Q: The target is a DUF1064 domain-containing protein, with this sequence: MKIGNVSAIVRNKYHNRRTKGFDSAKEWRRNKELETLQRVGEISELNRQVPFVLMPSYTISDETTKQGFRTVREIRYIADFTYRLKDGTRIIEDVKGMQTDVFKLKRKLLERKIALGVIEGEFRIY
The starting binder is an antibody Fv, a VH paired with a VL: VH: EVQLQESGTELVKPGASVKISCKASGYTFTDYYMHWVKQRPEQGLEWIGYINPKSGFTKYNEKFKVKATLTADQSSSTAYMQLNSLTSEDSAVYFCKRVSPWDPSLDYWGQGTTLTVSS VL: DIELTQSPSSLSASLGGKVTITCKASQDIVELYGWYQHKPGKGPRLLIHYTSALQPGIPSRFRGSGSGRDYSFSISNLEGGDIATYYCLQGRYPRTFGGGTKLEIK

Predicted structure:
């Protein structure tokens, strides 16, 4: 099974102007808000640009190659932020931007892993 | 090479406390959670809880919330589990297990610590 | 808590044979976290992740399947090295294991 082009997702994130190491001005402002919340103790464990592996890489038979196989590259979802609320709930946050078809697919895959308990958290779009 | 080296066999008396160690090497200790699992022959495997070594955050199975206390020492890359008020029900093999908080990868378990509680 | 009822509790089979172990959840769990092999003196080993995905280096004679509440695990072409206790695991908190299945090979 082929899942959407990872390059297309990266390109969508970089469509916005980068602001002080963030993909958009909205992300930069959200980071400032979250930093303040962490400073005052309302959240903890703030992380940025968190990669979640949705599908690990693997080898598939391919008679069109010299070796008879090829590597299928992993698929990642990169969350803008993760952090914990005071009650211990972990938040996986994406700052609202362009919601492409690839993003929607990756969201479904991520939410499945959350439902399985493999990835602990609650997914939110800011 | 990822390795999790647990403390060896522990023989303790009822009512005492014990602190089991799990020393990690071959990876960045603070990037992964440490889970703990209890094994008894008749009861199989039971999940105890986890600690995030970076923040100290813990989550416990309610069955073990009073019995066990999870800690971690970043400077020694060692996770600890303290078991209190020991009884014969605590006699078991205890495993530490490294788990990615973002996605499970290759499974890495310690060799187990055998705890025997007897008078 | 989500209970996993694993059956059978023990199995005896011949070299080269096939065995099947089942794991039934007390509620819909979407997918099983995985299947573990445990041999004495070693830590458990994850064989299958996500109901049916083989871990790297695990031969295809190990298989997993299922959905909802009902999951199964099979080993074909049994080898002496397959003597172990096998466990299913569900991944929601608190995480819970099946009761285990001891496999012996005659």
């Amino acid at each position: 099974m082929k899942i959407g082009n990872v390059s297309a997702i990266v390109r969508n994130k970089y469509h916005n102007r980068r602001t002080k190491g963030f993909d958009s001005a909205k992300e930069w402002r959200r980071n400032k808000e979250l930093e303040t919340l962490q400073r005052v103790g309302e959240i903890s464990e703030l992380n940025r640009q968190v990669p979640f592996v949705l599908m690990p890489s693997y080898t598939i038979s391919d008679e069109t190659t010299k070796q008879g196989f090829r590597t299928v590259r992993e698929i990642r979802y990169i969350a803008d932020f993760t952090y914990r609320l005071k009650d211990g709930t972990r938040i996986i946050e994406d700052v609202k931007g362009m919601q492409t078809d690839v993003f929607k697919l990756k969201r479904k895959l991520l939410e499945r892993k959350i439902a399985l308990g493999v990835i602990e958290g609650e997914f939110r779009i800011y | 090479e990822v390795q999790l080296q647990e403390s060896g066999t522990e023989l303790v008396k009822p009512g005492a406390s014990v602190k089991i160690s799990c020393k990690a090497s071959g990876y960045t200790f603070t990037d992964y959670y440490m889970h703990w699992v209890k094994q008894r022959p008749e009861q199989g495997l039971e999940w105890i809880g986890y600690i995030n070594p970076k923040s100290g955050f813990t989550k416990y199975n309610e069955k073990f919330k009073v019995k066990a206390t999870l800690t971690a020492d970043q400077s020694s890359s060692t996770a600890y589990m303290q078991l209190n008020s020991l009884t014969s029900e605590d006699s078991a093999v205890y495993f530490c297990k490294r788990v990615s908080p973002w996605d499970p990868s290759l499974d890495y378990w310690g060799q187990g610590t055998t705890l025997t509680v007897s008078s | 808590d989500i209970e996993l009822t694993q059956s059978p509790s023990s199995l005896s089979a011949s070299l080269g044979g096939k065995v099947t172990i089942t794991c039934k959840a007390s509620q819909d769990i979407v997918e099983l976290y995985g299947w573990y092999q445990h041999k004495p003196g070693k830590g458990p080993r994850l064989l299958i992740h996500y109901t049916s995905a083989l871990q790297p280096g695990i031969p295809s004679r190990f298989r997993g399947s299922g959905s909802g509440r009902d999951y199964s695990f099979s080993i074909s072409n049994l080898e002496g090295g397959d003597i172990a206790t096998y466990y299913c695991l569900q991944g929601r908190y608190p995480r819970t294991f099946g009761g285990g299945t001891k496999l012996e090979i005659k």
Where on the target does it sit, and what holds it there?

A: It sits on a patch that mixes charge with grease. Arg84, Arg90, Arg112 and Lys113 supply positive charge, Glu45 and Glu120 supply negative charge, and Phe52, Val53, Leu116 and Val118 are nonpolar. On VH, Tyr33 and Tyr50 hydrogen-bond to Arg84, Asn52 and Ser55 to Glu45, and Lys59 forms a salt bridge with Glu120. Phe57 lies against Arg84 and Gly88, while Trp102 covers Phe52. On VL, Glu31 pairs with Arg112, Tyr50 contacts Lys113, Leu116 and Val118, and Arg92 and Arg95 reach the target's backbone at Ala115 and Gly117. Residues are numbered sequentially along each chain. All the structures and outcomes discussed here are computed by a prediction model, and no experiment has confirmed them.

Q: The first round changes two VL residues, H49Q in the framework beside CDR-L2 and R95P in CDR-L3. What happens?

A: The modelled interface deteriorates, so the starting design remains the parent. In the parent, His49 makes only slight contact with the target's Val118, while the Arg95 side chain hydrogen-bonds to the backbone of Gly117. The model cannot place the variant reliably, so its new contacts can't be read. A likely factor is that proline's side chain has no group able to replace arginine's hydrogen bond, though the two changes are not separated.

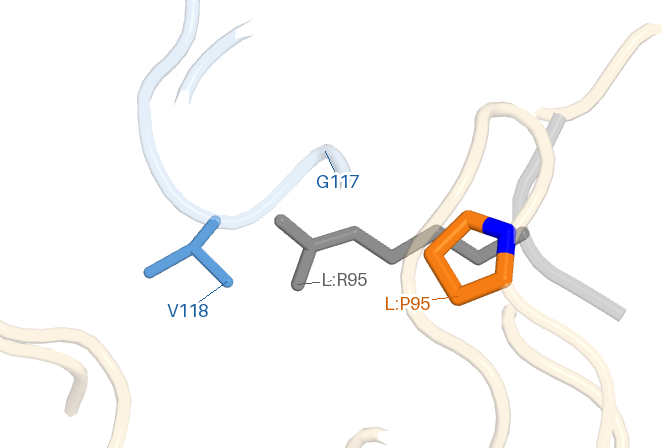
Close-up of VL R95P near the target's Gly117 and Val118, with the old side chain in gray, the new one in orange and the target residues in blue. The close-ups each come from a single predicted structure, whose polar contacts are dashed; the text follows the consensus of the predictions, so the two can differ.

Q: The next round turns to VH, with K54Q in CDR-H2 and D103G in CDR-H3. Does the pair help?

A: Yes, predicted binding is stronger, and both changes carry forward into a new parent. Lys54 only grazes the target's Asn47, and Gln54 holds no steady contact. Asp103 lies against Val53; Gly103 just brushes Val53, Val118 and Ile119. Nearby, Pro104 now also packs against Val53, and the backbone of Pro101 bonds to that of Glu120. In exchange, VH Tyr50 loses its bond to Arg84 and VL Tyr50 its packing on Lys113. Perhaps the gain comes from no longer pressing a charged aspartate against a nonpolar valine.

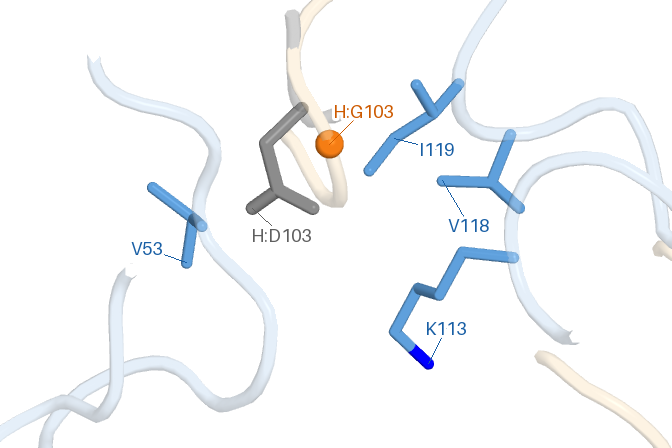
Close-up of VH D103G, with the target's Val53, Lys113, Val118 and Ile119.

Q: From that parent, three changes come together: VH Y33Q in CDR-H1, VH G103M in CDR-H3 and VL R92M in CDR-L3. How do they fare?

A: They are predicted to be strongly deleterious, and the parent stays. Before the changes, Tyr33 hydrogen-bonds to the target's Arg84 and Glu120, Gly103 makes light contacts with Val53, Val118 and Ile119, and the Arg92 side chain bonds to the backbone of Ala115. The variant's pose is too uncertain to show what replaces them. One plausible contributor is methionine at 92, which is a poor substitute for arginine as a hydrogen-bonding partner. The round cannot say which change costs most.

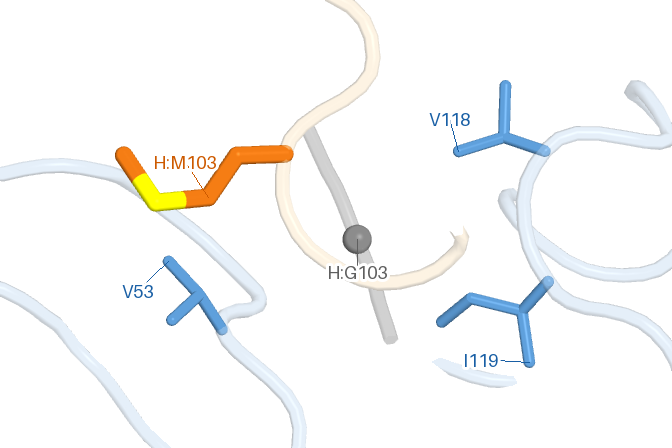
Close-up of VH G103M, with the target's Val53, Val118 and Ile119.

Q: What about VH N52L in CDR-H2, together with VL G91A and R92W in CDR-L3?

A: Predicted binding is weaker, and the parent is kept. Asn52 hydrogen-bonds to the target's Glu45, Gly91 lightly touches Leu116 and Gly117, and Arg92 again holds the backbone of Ala115. No dependable pose emerges for the variant. Leucine has no polar group with which to keep the bond to Glu45, which may explain part of the loss, but Trp92 and Ala91 could matter too.

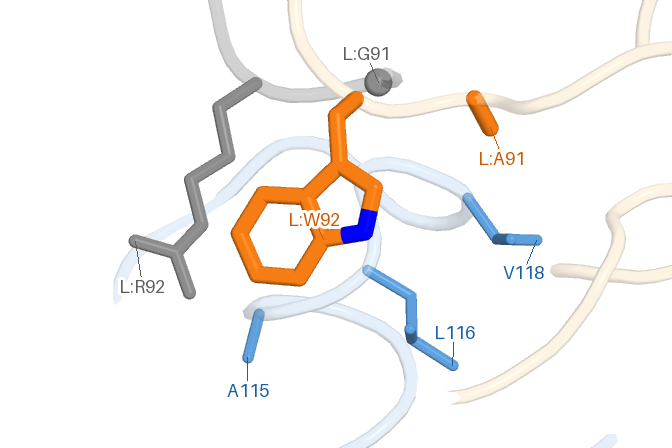
Close-up of VL R92W and G91A, with the target's Ala115, Leu116 and Val118.

Q: Now S100E in VH CDR-H3 is paired with V30Y in VL CDR-L1. What is the effect?

A: The modelled interface deteriorates badly, and neither change is kept. Ser100 sits at the edge of the target's Val118, and Val30 packs against Arg112. Without a trustworthy pose for the variant, the new contacts are unknown. Glutamate would bring a charge close to a nonpolar valine, a possible source of trouble, yet the larger Tyr30 could be equally responsible.

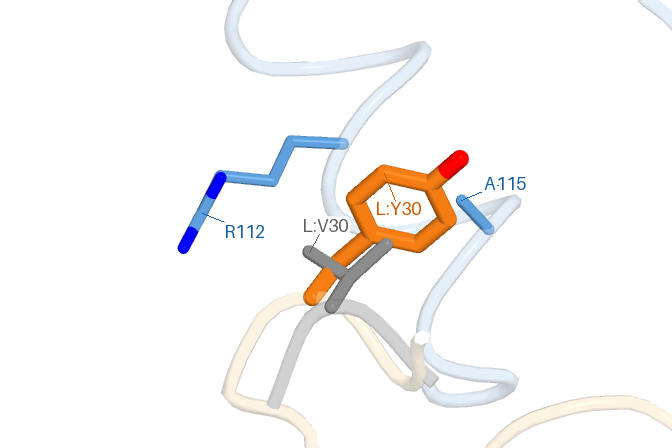
VL V30Y laid onto the earlier design's pose, with the target's Arg112 and Ala115.

Q: The following round makes P104Y in VH CDR-H3 and Y50E in VL CDR-L2. Is that better or worse?

A: Much better: predicted binding is far stronger, and the double change becomes the parent. Pro104 packs on the target's Val53 and Val118; Tyr104 keeps Val53 and swaps Val118 for Pro56. In VL, Glu50 still packs on Leu116 and Val118, as Tyr50 does, and adds a salt bridge with Lys113. VH Tyr50 regains its bond to Arg84, while Pro101 loses its backbone bond with Glu120 and Trp102 its packing on Arg90. Opposite charges meeting at Lys113 probably contribute, although this round alone doesn't isolate them.

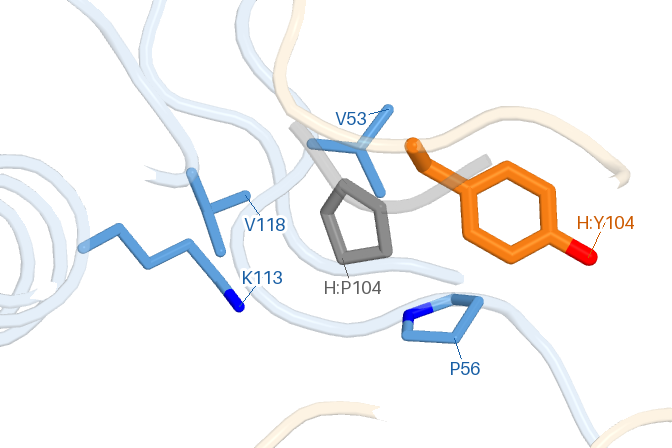
Close-up of VH P104Y, with the target's Val53, Pro56, Lys113 and Val118.

Q: Suppose VH Y104P restores the original proline, and VL R92K comes with it. What then?

A: The pair is predicted to be neutral, so the parent stands. Pro104 covers Val53 and Pro56 just as Tyr104 does, and also touches Lys113. Lys92 keeps the side-chain hydrogen bond to the backbone of Ala115, while VL Tyr93 loses its packing on Glu120. Lysine, like arginine, is long, positively charged and able to hydrogen-bond, which would explain why the swap is tolerated here.

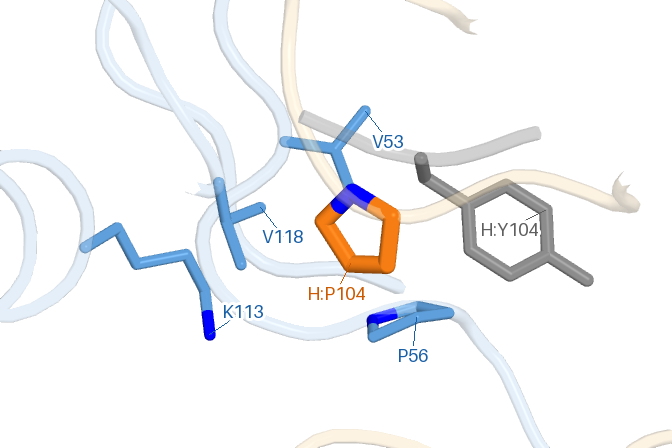
Close-up of VH Y104P, with the target's Val53, Pro56, Lys113 and Val118.

Q: Next come P101Y and Y104I, both in VH CDR-H3, along with V30L in VL CDR-L1. Do they improve the parent?

A: No, the modelled interface is far worse, and all three are dropped. In the parent, the backbone of Pro101 hydrogen-bonds to the target's Arg90, Tyr104 packs on Val53 and Pro56, and Val30 packs on Arg112 and Ala115. The variant has no reliable pose to compare. Proline's ring restricts the backbone, so replacing it may disturb the loop, but the blame can't be assigned to one change.

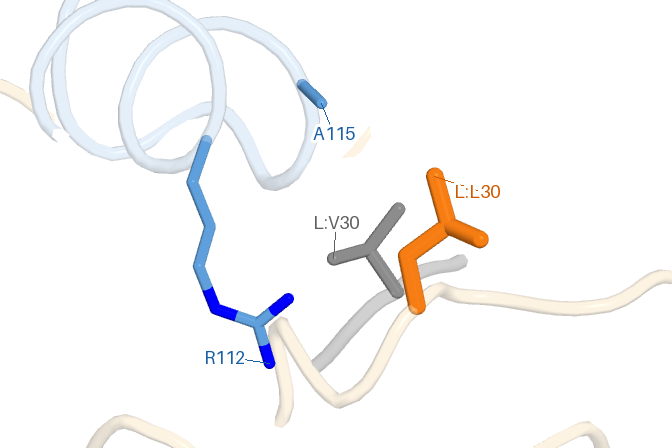
VL V30L laid onto the earlier design's pose, with the target's Arg112 and Ala115.

Q: Then three VH changes arrive at once: Y33W in CDR-H1, F57Y in CDR-H2 and Y104S in CDR-H3. What do they do together?

A: Together they are predicted to be beneficial, and they define a new parent. Tyr33 bonds to Arg84, whereas Trp33 packs on the target's Arg90 and Glu120. Tyr57 rests on Arg84 and Gly88 exactly as Phe57 does. Ser104 only skims Val53, giving up the contact with Pro56. In VL, Glu50 now also packs on Lys113, and Tyr93 hydrogen-bonds to Glu120. The broad aromatic surface of tryptophan may be what helps, but the changes aren't tested singly.

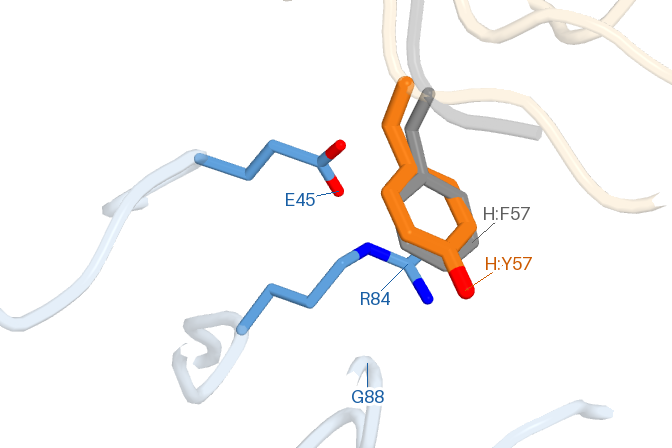
Close-up of VH F57Y, with the target's Glu45, Arg84 and Gly88.

Q: Against this parent, VH W33L in CDR-H1 is tried with Q54K in CDR-H2. Which way does it go?

A: Predicted binding becomes weaker, and the parent holds. Leu33 has no steady contact in place of tryptophan's packing on Arg90 and Glu120. Lys54 touches Asn47 as faintly as Gln54 does, and VL Tyr93 loses its hydrogen bond to Glu120. Leucine is smaller and not aromatic, so it probably covers this spot less well.

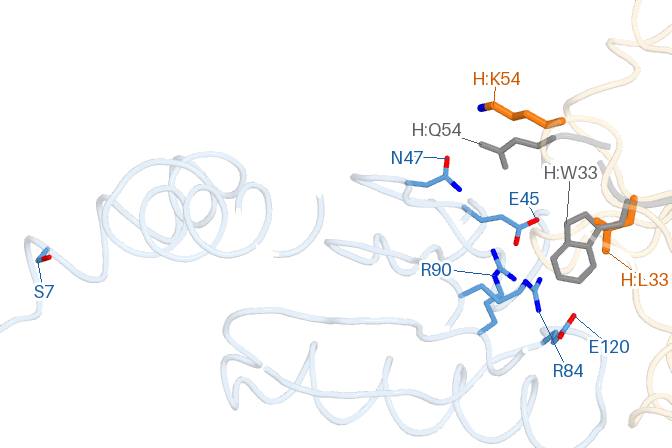
Close-up of VH W33L and Q54K, with the target's Ser7, Glu45, Asn47, Arg84, Arg90 and Glu120.

Q: How about VH D31S in CDR-H1 and P101D in CDR-H3, with VL E50Y returning CDR-L2 to its original tyrosine?

A: This round is predicted to be highly deleterious, and the parent is unchanged. Asp31 has no steady target contact to lose. Pro101 supplies the backbone bond to Arg90, and Glu50 the salt bridge with Lys113 plus packing on Lys113 and Val118. The variant's own pose is unreliable. Uncharged tyrosine cannot form that salt bridge, a probable part of the cost, with Asp101 as another suspect.

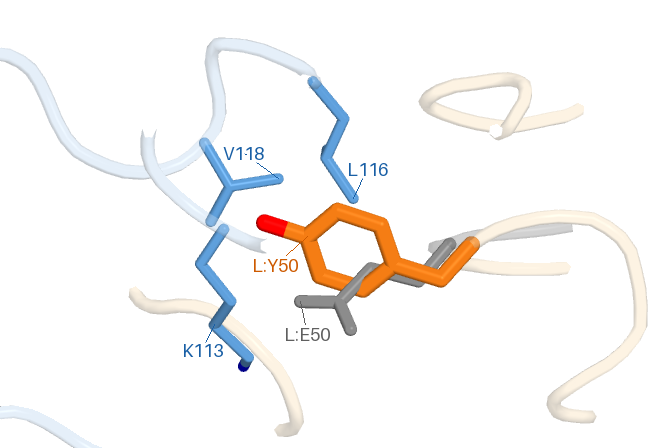
VL E50Y laid onto the earlier design's pose, with the target's Lys113, Leu116 and Val118.

Q: N52L returns in VH CDR-H2, this time beside Q54R. Is the result any different?

A: It is a large loss: the modelled interface deteriorates sharply, and the parent remains. Here the pose can be read. Leu52 packs on Glu45 but no longer hydrogen-bonds to it, and Arg54 finds no steady contact. VL Tyr93 also loses both its bond to Glu120 and its packing there. A nonpolar side chain is a poor match for a charged glutamate, which likely accounts for some of the drop.

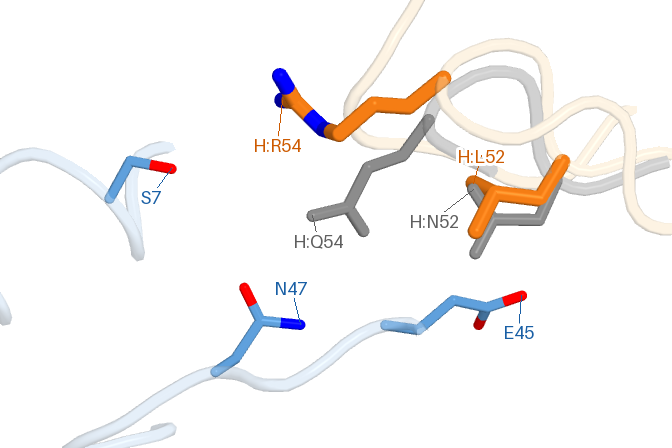
Close-up of VH N52L and Q54R, with the target's Ser7, Glu45 and Asn47.

Q: What if VH takes Y50F and Y57D, both in CDR-H2, while VL takes R92K in CDR-L3?

A: Predicted binding is far weaker, and the parent survives again. Tyr50 hydrogen-bonds to Arg84 and Glu120; Phe50 merely grazes them. Asp57 gains a salt bridge with Arg84 and a bond to Ser44, but sits near the like-charged Glu45 and gives up Gly88. Lys92 packs on Ala115 without the hydrogen bond. Elsewhere, VH Trp102 loses Phe52 and VL Tyr93 its bond to Glu120. Phenylalanine lacks tyrosine's hydroxyl, a likely contributor, and the new salt bridge does not make up for the losses.

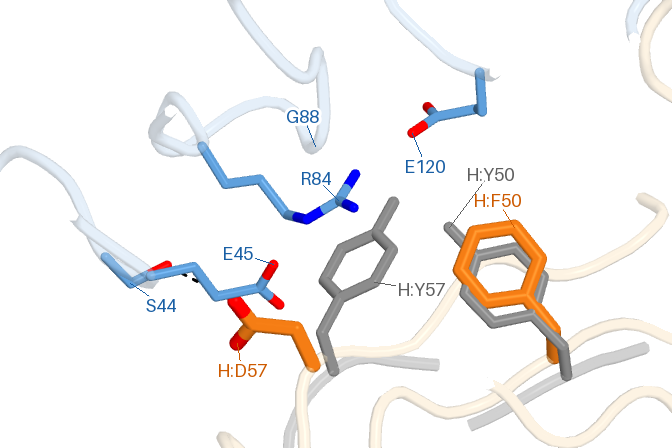
Close-up of VH Y57D and Y50F, with the target's Ser44, Glu45, Arg84, Gly88 and Glu120.

Q: And two VL changes, E50D in CDR-L2 and G91V in CDR-L3?

A: The prediction is about even, so the parent is retained. Asp50 keeps the salt bridge with Lys113 but loses packing on Lys113 and Val118. Val91 packs on Gly117 and Val118, where Gly91 has only light contact. VL Tyr33 and His49 lose their packing on Val118, while VH Gln54 gains a bond to Asn47. Aspartate carries the same charge on a shorter side chain, which fits a kept salt bridge with less packing.

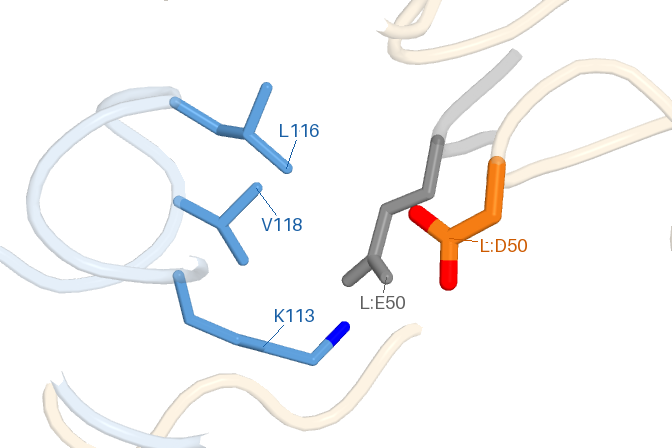
Close-up of VL E50D, with the target's Lys113, Leu116 and Val118.

Q: Which design is best overall, and how does it differ from the start?

A: It is the parent set by the Y33W, F57Y and Y104S round. Relative to the start, VH carries Y33W, K54Q, F57Y, D103G and P104S, and VL carries Y50E. Its predicted binding is far stronger than the starting design's. The full sequence is: VH: EVQLQESGTELVKPGASVKISCKASGYTFTDYWMHWVKQRPEQGLEWIGYINPQSGYTKYNEKFKVKATLTADQSSSTAYMQLNSLTSEDSAVYFCKRVSPWGSSLDYWGQGTTLTVSS VL: DIELTQSPSSLSASLGGKVTITCKASQDIVELYGWYQHKPGKGPRLLIHETSALQPGIPSRFRGSGSGRDYSFSISNLEGGDIATYYCLQGRYPRTFGGGTKLEIK

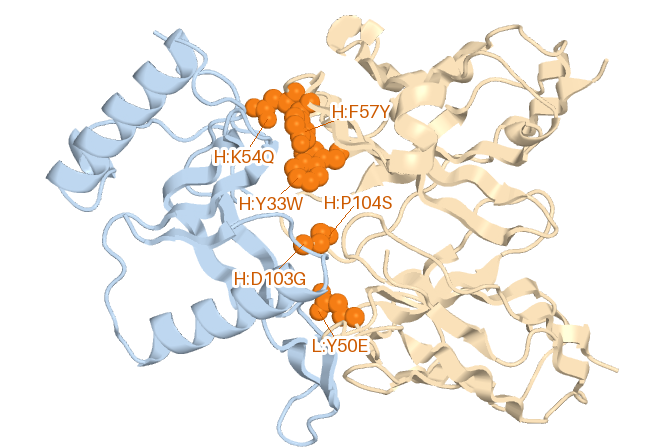
The whole final complex, with the target in pale blue, the binder in pale orange and the side chains that differ from the start as orange spheres.

Q: So what does this target want from a binder?

A: The predictions favor matching each part of the patch with its own chemistry. At VL 50, they favor an acid facing Lys113: glutamate arrives in a much improved round, aspartate is neutral alongside G91V, and the return to tyrosine falls in a poor one. At VH 33, a large aromatic looks best, since glutamine and leucine both appear in losing rounds.

In CDR-H2, keep Tyr50 for Arg84 and Glu120, and a polar Asn52 for Glu45; leucine at 52 loses in both its rounds. An aromatic at 57 serves Arg84 and Gly88, while aspartate there belongs to a losing set. Ser55 and Lys59 also contact the target's glutamates, but are never varied.

In CDR-L3, Arg95 and Arg92 hold the target's backbone. Lysine at 92 is tolerated once, when it keeps the bond, whereas methionine and tryptophan come with losses. In CDR-H3, glycine at 103 and proline at 101 are the safer choices, and 104 looks flexible, with proline, tyrosine and serine all usable. Avoid trading polar contacts for grease, or placing an acid near Glu45. Most changes are tested in groups, so these are leanings, not rules.